A cysteine on a helix, with small hydrophobic side chains, acids and arginines for company, marked the site on the transcriptional regulator MerD, from a mine drainage metagenome. The binder was a nanobody, numbered here sequentially along its chain rather than by an antibody scheme. All structures and outcomes came from a structure prediction model, and none was tested experimentally.

Target: MSDPSRYTISQVARTARVISQARAYRVMELVRPCAVTAAGYQFFDDIGVERVCFIAVATRAGLPLVDLAKLLSSLDQGHSEEFQEACLQLHQRLKERRRSLTHFRRLLNRICTNAGMQSGPGITP

Starting nanobody, the first incumbent: QVQLVESGGGLVQAEGSLRLSCLVSGDVYEILLMGWYRQAPGKQREFVARIYSDDGTDYADSVRGRFTISKDNSKKTLYLQMGSLQPEDTAVYYCRLHSGTFYWGQGTQVTVSS

This is the structural model for those sequences.
Amino acid sequence: MSDPSRYTISQVARTARVISQARAYRVMELVRPCAVTAAGYQFFDDIGVERVCFIAVATRAGLPLVDLAKLLSSLDQGHSEEFQEACLQLHQRLKERRRSLTHFRRLLNRICTNAGMQSGPGITP
Amino acid sequence: QVQLVESGGGLVQAEGSLRLSCLVSGDVYEILLMGWYRQAPGKQREFVARIYSDDGTDYADSVRGRFTISKDNSKKTLYLQMGSLQPEDTAVYYCRLHSGTFYWGQGTQVTVSS
């Protein structure tokens, strides 16, 4: 009888928009199974699904898996000081990435505006 | 914010067919997983079928071969085609989806008479 909250490892990875096949095993190392059979097969629950999705979103935002691993490990172990430090580090990385993206957006806008001026009047917003 | 509205339930004779629909509305940008669950009176809610973003599907053993889950992303609608219905399939059927977190519909009653 299948448990409505149980997922295999491949089902959990499929649930998140998988970052890549090459990284799936590293992502799954950060997710704990809810049950392991006598034969060693791992099953996951809804908490596992939400965690894979969290990791996928963070990875798409450009955060390194190693930093996510530090955050999740400290959370799992109840090490509140380490968890707070990991949170601060992730926030700082996001701030730096936002600055880089803003800078590039401004450069791109200037290039597009200059090309528009060379192409003709009335194209600039 | 996100709303799931089931429809298509009703009374049907054994061996009959029924098609359930679940319309997803609200600010839903990424749907990672959709599914159907059911709950008969006095019983726990149980898994029926799920469909993943890559169109992979899973079915409970009790419905495999009789039910088909599908989706139409352009209409933001999930379907459950139920065939060879039996009185044991009588339950309230719930739509469920994951988009950032899990959301449930309010349910639609399916009653299969013998």

## L33D and G56L

In the binder, L33 of CDR1 lay against target Y7 and T15, while G56 of CDR2 grazed target R14. Together, L33D and G56L made predicted binding inferior to the incumbent's. The mutant could not be placed reliably and was dropped. An acid probably suited the leucine's packing surface poorly, though either change could have been responsible.

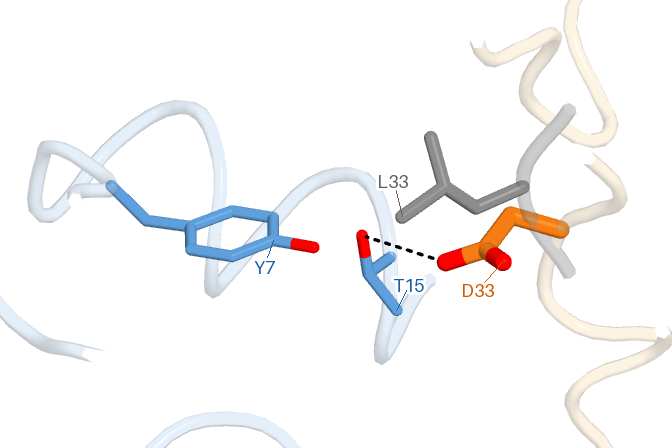
L33D beside target Y7 and T15, with the old side chain gray, the new one orange and target residues blue. Here and below, any dashes link polar atoms that lie close in one sampled model; the discussion ignores those that don't recur across predictions.

## F102N

F102N replaced a CDR3 ring that rested across target D46, V49 and E50. In the model, this mutant looked like a step backward. No dependable pose emerged, perhaps because a small amide could not cover the valine and the acids' nonpolar stems.

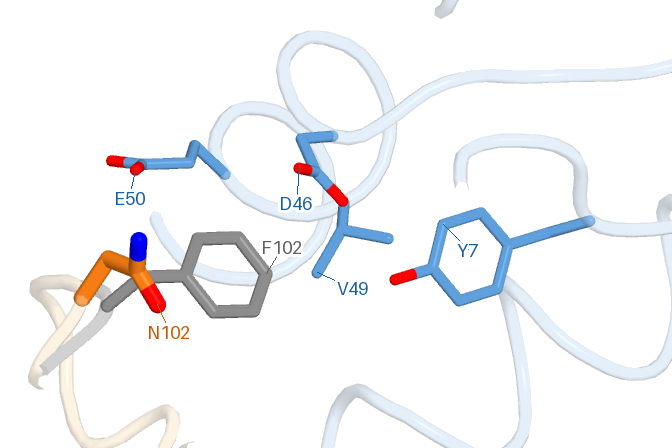
F102N laid onto the earlier pose, with target Y7, D46, V49 and E50.

## T101S

The binder's neighboring T101 hydrogen-bonded to target E50. For T101S, predicted binding was steady, and threonine stayed. Serine hardly reached E50, but the backbone of binder F102 gained a hydrogen bond to it, possibly compensating.

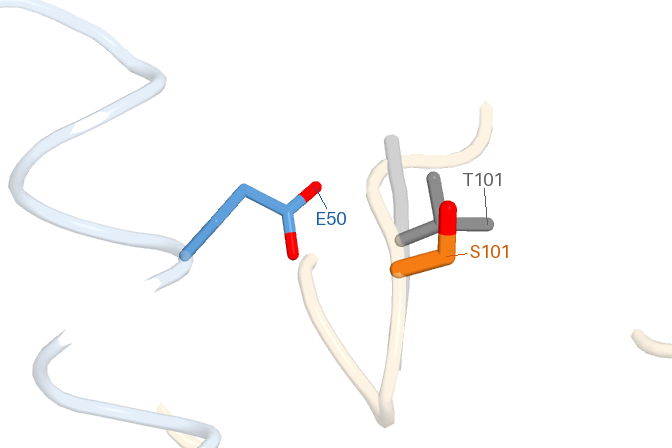
T101S beside target E50.

## T101V

T101V kept threonine's shape but removed the hydroxyl that bonded to target E50. Against the incumbent, it tied on predicted binding and was not adopted. Valine only brushed E50, which suggested that the bond was dispensable.

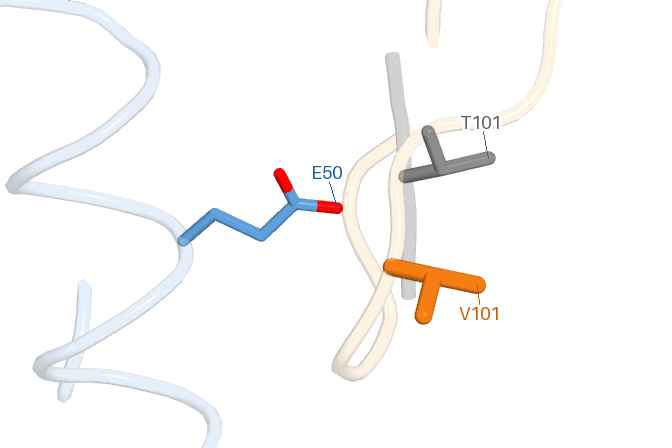
T101V beside target E50.

## R96S and G100D

In CDR3, R96S replaced an arginine salt-bridged to target D46, and G100D a glycine grazing target E50. Predicted affinity decreased sharply, leaving no trustworthy pose. Removing a positive charge and adding a negative one could each have hurt beside these acids.

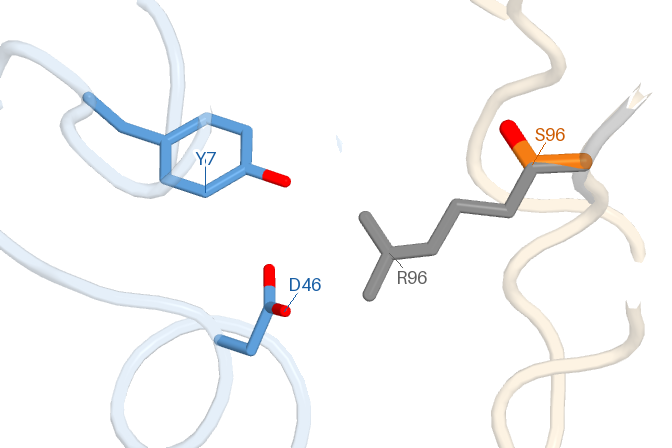
R96S laid onto the earlier pose, with target Y7 and D46.

## G56A

G56A added a methyl where the binder skimmed target R14. It left modelled binding on par with the incumbent's. Alanine did settle against R14, apparently to little effect, and glycine stayed.

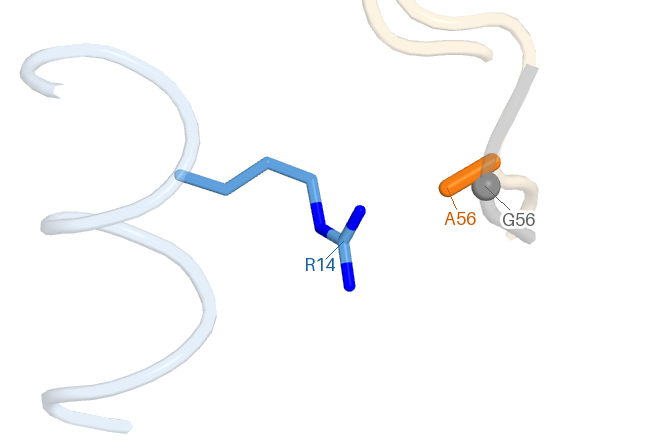
G56A beside target R14.

## L32P and T101V

L32P replaced a CDR1 leucine touching target R17 and C53, while T101V again removed the hydroxyl bonded to target E50. The prediction looked like a wash, and neither change was kept. Proline met target T15 and C53, perhaps an even trade, while valine scarcely touched E50.

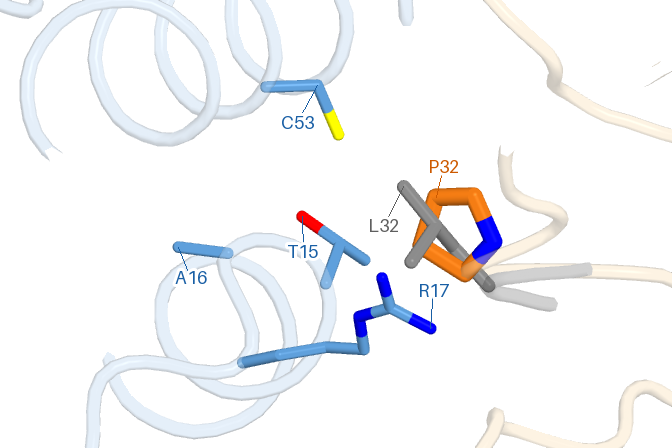
L32P with target T15, A16, R17 and C53.

## H98F

H98 of CDR3 leaned on the target's cysteine, C53. For H98F, predicted binding was higher, and this mutant became the incumbent. Phenylalanine spread across target T15, V49, E50 and C53. Meanwhile binder E30 lost its salt bridge to target R60, binder L32 left C53, and binder T101 lost its bond to E50. A larger, nonpolar ring probably filled this patch well enough to outweigh those losses.

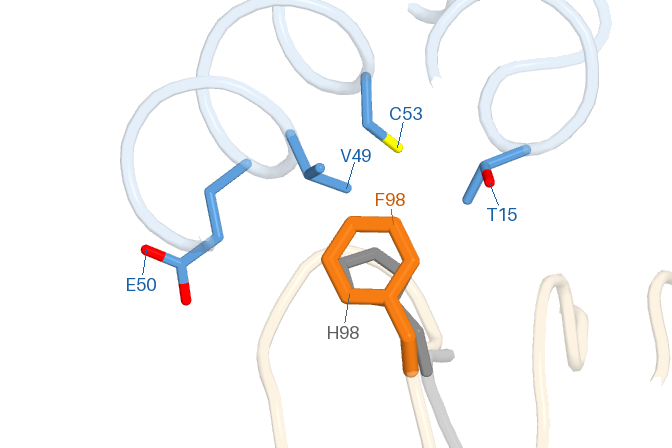
H98F with target T15, V49, E50 and C53.

## D58E

D58E lengthened a CDR2 acid that hydrogen-bonded to target Q11. It tied the incumbent on computed binding and was set aside. Glutamate kept the bond and added packing against Q11, but the extra reach seemed unnecessary.

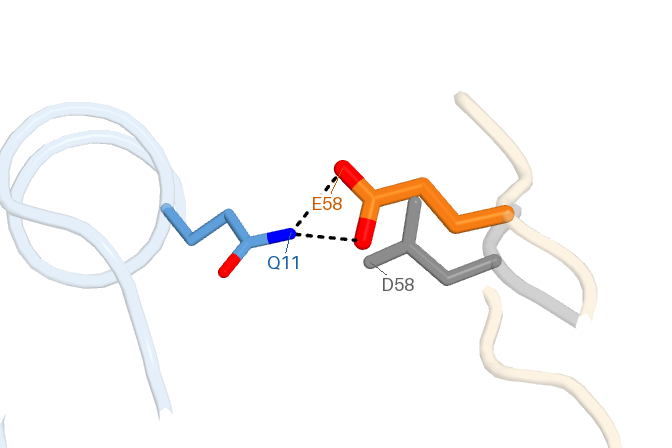
D58E beside target Q11.

## Y52Q and R96K

Y52Q removed a CDR2 ring lying on target R14, and R96K altered the binder's salt-bridge partner for target D46. Predicted affinity fell steeply, and the pose became uncertain. Losing the ring may have cost packing, or lysine may have lacked arginine's reach and hydrogen-bonding geometry. The pair could not separate these explanations.

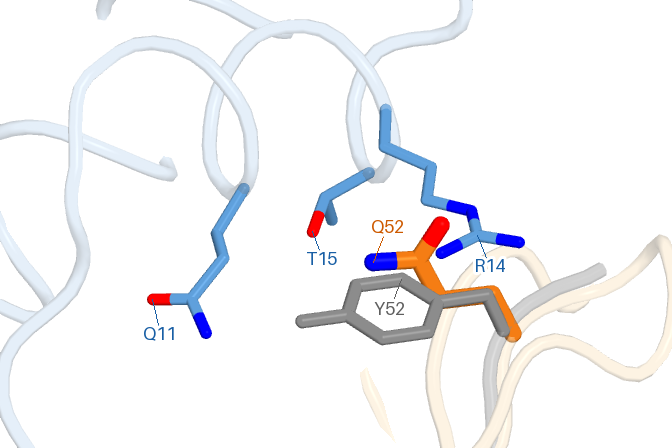
Y52Q laid onto the earlier pose, with target Q11, R14 and T15.

## F98L

F98L put a branched side chain in place of the ring touching target T15, V49, E50 and C53. It made expected binding inferior to the incumbent's, so phenylalanine stayed. Leucine held only V49 and C53, and CDR1 contacts shifted, with binder E30 returning from target R17 to R60. Hydrophobicity alone seemed insufficient without the ring's breadth.

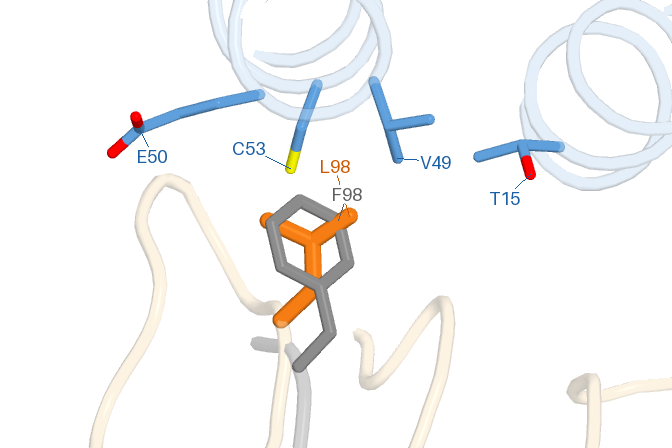
F98L with target T15, V49, E50 and C53.

## Y52F

Y52F took just the hydroxyl off the binder's ring on target R14. In the model it looked like a draw, and tyrosine stayed. Phenylalanine contacted target Q11, R14 and T15, and binder R50 gained a hydrogen bond to the backbone of target R6. The hydroxyl appeared to be optional.

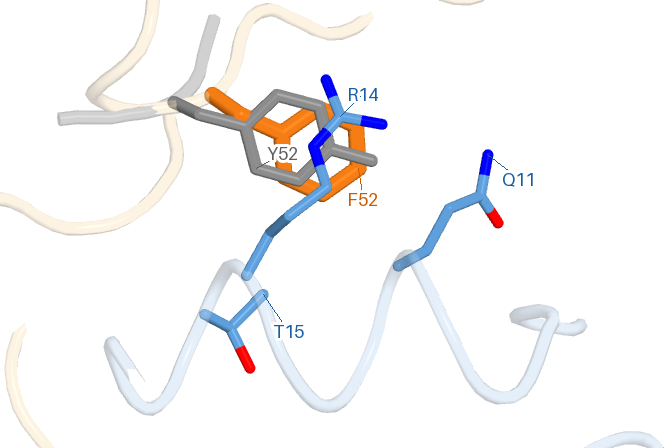
Y52F with target Q11, R14 and T15.

## L32S

Binder L32 now rested on target R17. For L32S, computed binding held level, so leucine remained. Serine sat against target T15 and hydrogen-bonded to its backbone, while binder T101 regained its bond to target E50. As with proline, alternative contacts apparently served equally well.

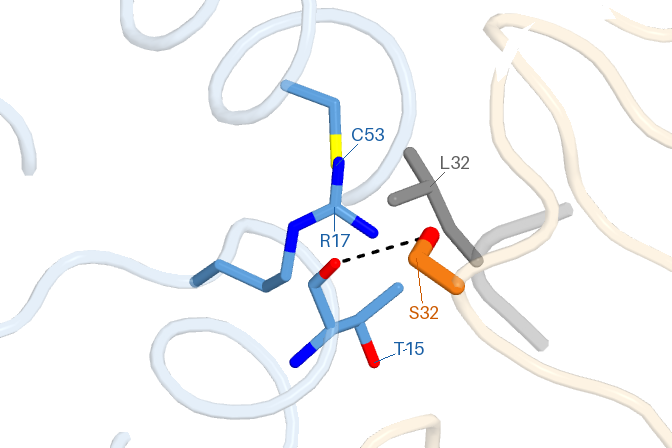
L32S with target T15, R17 and C53.

## L33W

L33W enlarged a CDR1 side chain that by then lay against target T15. It beat the incumbent on predicted binding and was carried forward with H98F. Tryptophan packed against target Y7. Binder E30 and L32 left target R17 for R60 and I19, respectively, and binder D54 picked up target V18. Contact between the aromatic rings plausibly helped, as may the rearrangement around them.

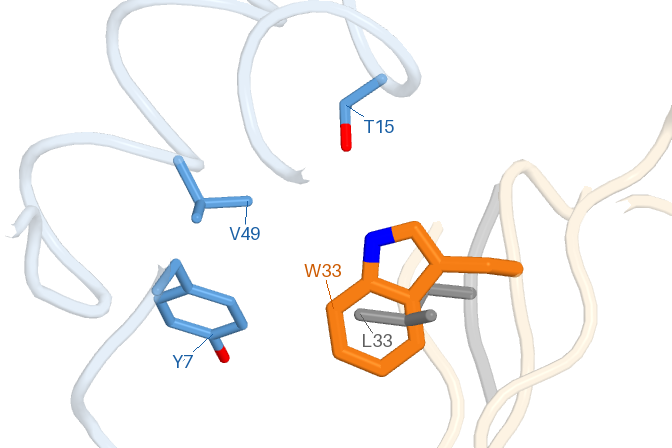
L33W with target Y7, T15 and V49.

## D54S and G100N

D54S removed a CDR2 acid that salt-bridged target R14 and touched V18, while G100N replaced a glycine skimming target E50 and C53. Predicted affinity decreased, and both were discarded. Serine only grazed V18, and asparagine stayed as marginal as glycine. Binder T57 and D58 took up contacts with R14, so the lost bridge was a plausible but incomplete explanation. Losing glycine's flexibility could also have mattered.

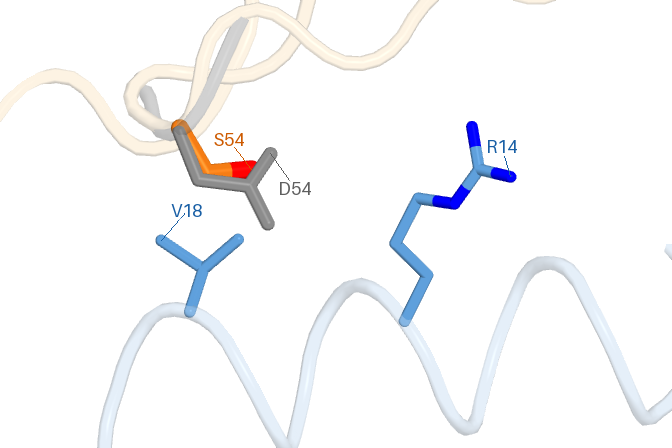
D54S beside target R14 and V18.

## E30D and F102Y

E30D shortened the binder's acid paired with target R60, and F102Y added a hydroxyl to the ring on target D46, V49 and E50. Together they made predicted binding far inferior to the incumbent's, with no reliable pose. Aspartate may have fallen short of the arginine, or the hydroxyl may have crowded the helix.

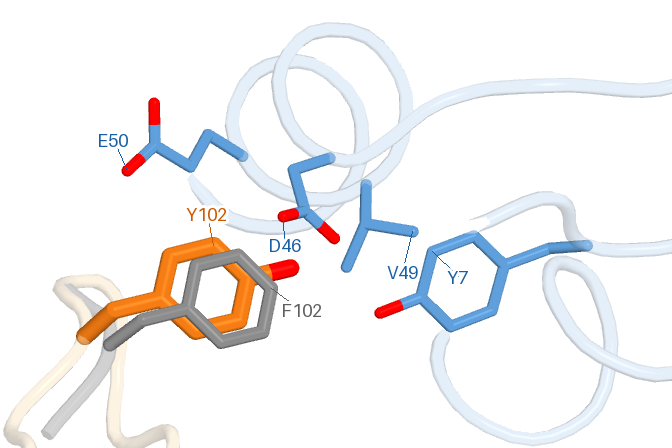
F102Y with target Y7, D46, V49 and E50.

## L32V and S53K

L32V trimmed a CDR1 side chain touching target I19 and C53, while S53K replaced a CDR2 serine that just reached target V18. In the model this mutant looked like an improvement, and it became the incumbent. Valine retained I19, and lysine lay against V18 despite the like charge of target R60 nearby. Lysine's hydrocarbon stem may have supplied useful packing, but neither change was tested alone.

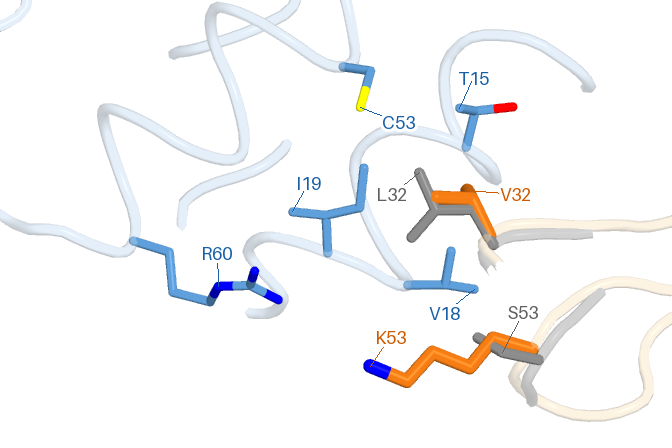
L32V and S53K with target T15, V18, I19, C53 and R60.

## The resulting design

The best design carried L32V, L33W, S53K and H98F. It was predicted to bind far better than the start, with a confidently modelled interface.

Final nanobody: QVQLVESGGGLVQAEGSLRLSCLVSGDVYEIVWMGWYRQAPGKQREFVARIYKDDGTDYADSVRGRFTISKDNSKKTLYLQMGSLQPEDTAVYYCRLFSGTFYWGQGTQVTVSS

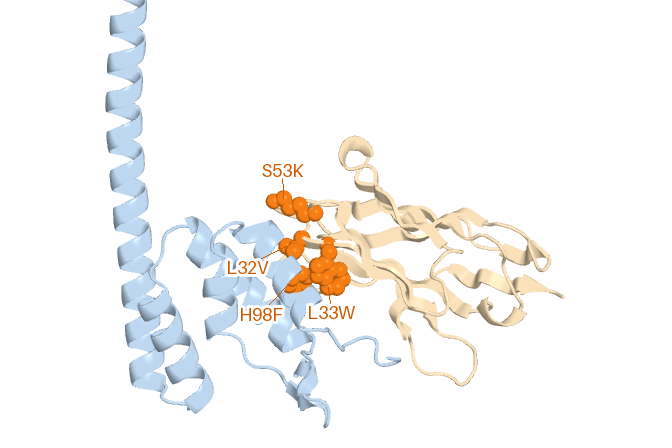
The final complex, with the target pale blue, the binder pale orange and side chains differing from the start as orange spheres.

The predictions favored an aromatic core on the binder: tryptophan at 33 against target Y7, and phenylalanines at 98 and 102 over the target helix bearing D46, V49, E50 and C53. Around it, they favored keeping binder R96 opposite target D46, D54 opposite target R14, E30 opposite target R60, and a ring at 52, although the losses supporting these all came from paired changes. Binder V32 and K53 were favored together, against target I19 and V18.

Binder positions 32 and 101 tolerated varied side chains, and G56A and D58E made little difference. The predictions argued against smaller or more polar side chains at 98 and 102 and, less certainly, against acids at 33 or 100. They also counseled caution with seemingly conservative changes at 30, 96 and 102.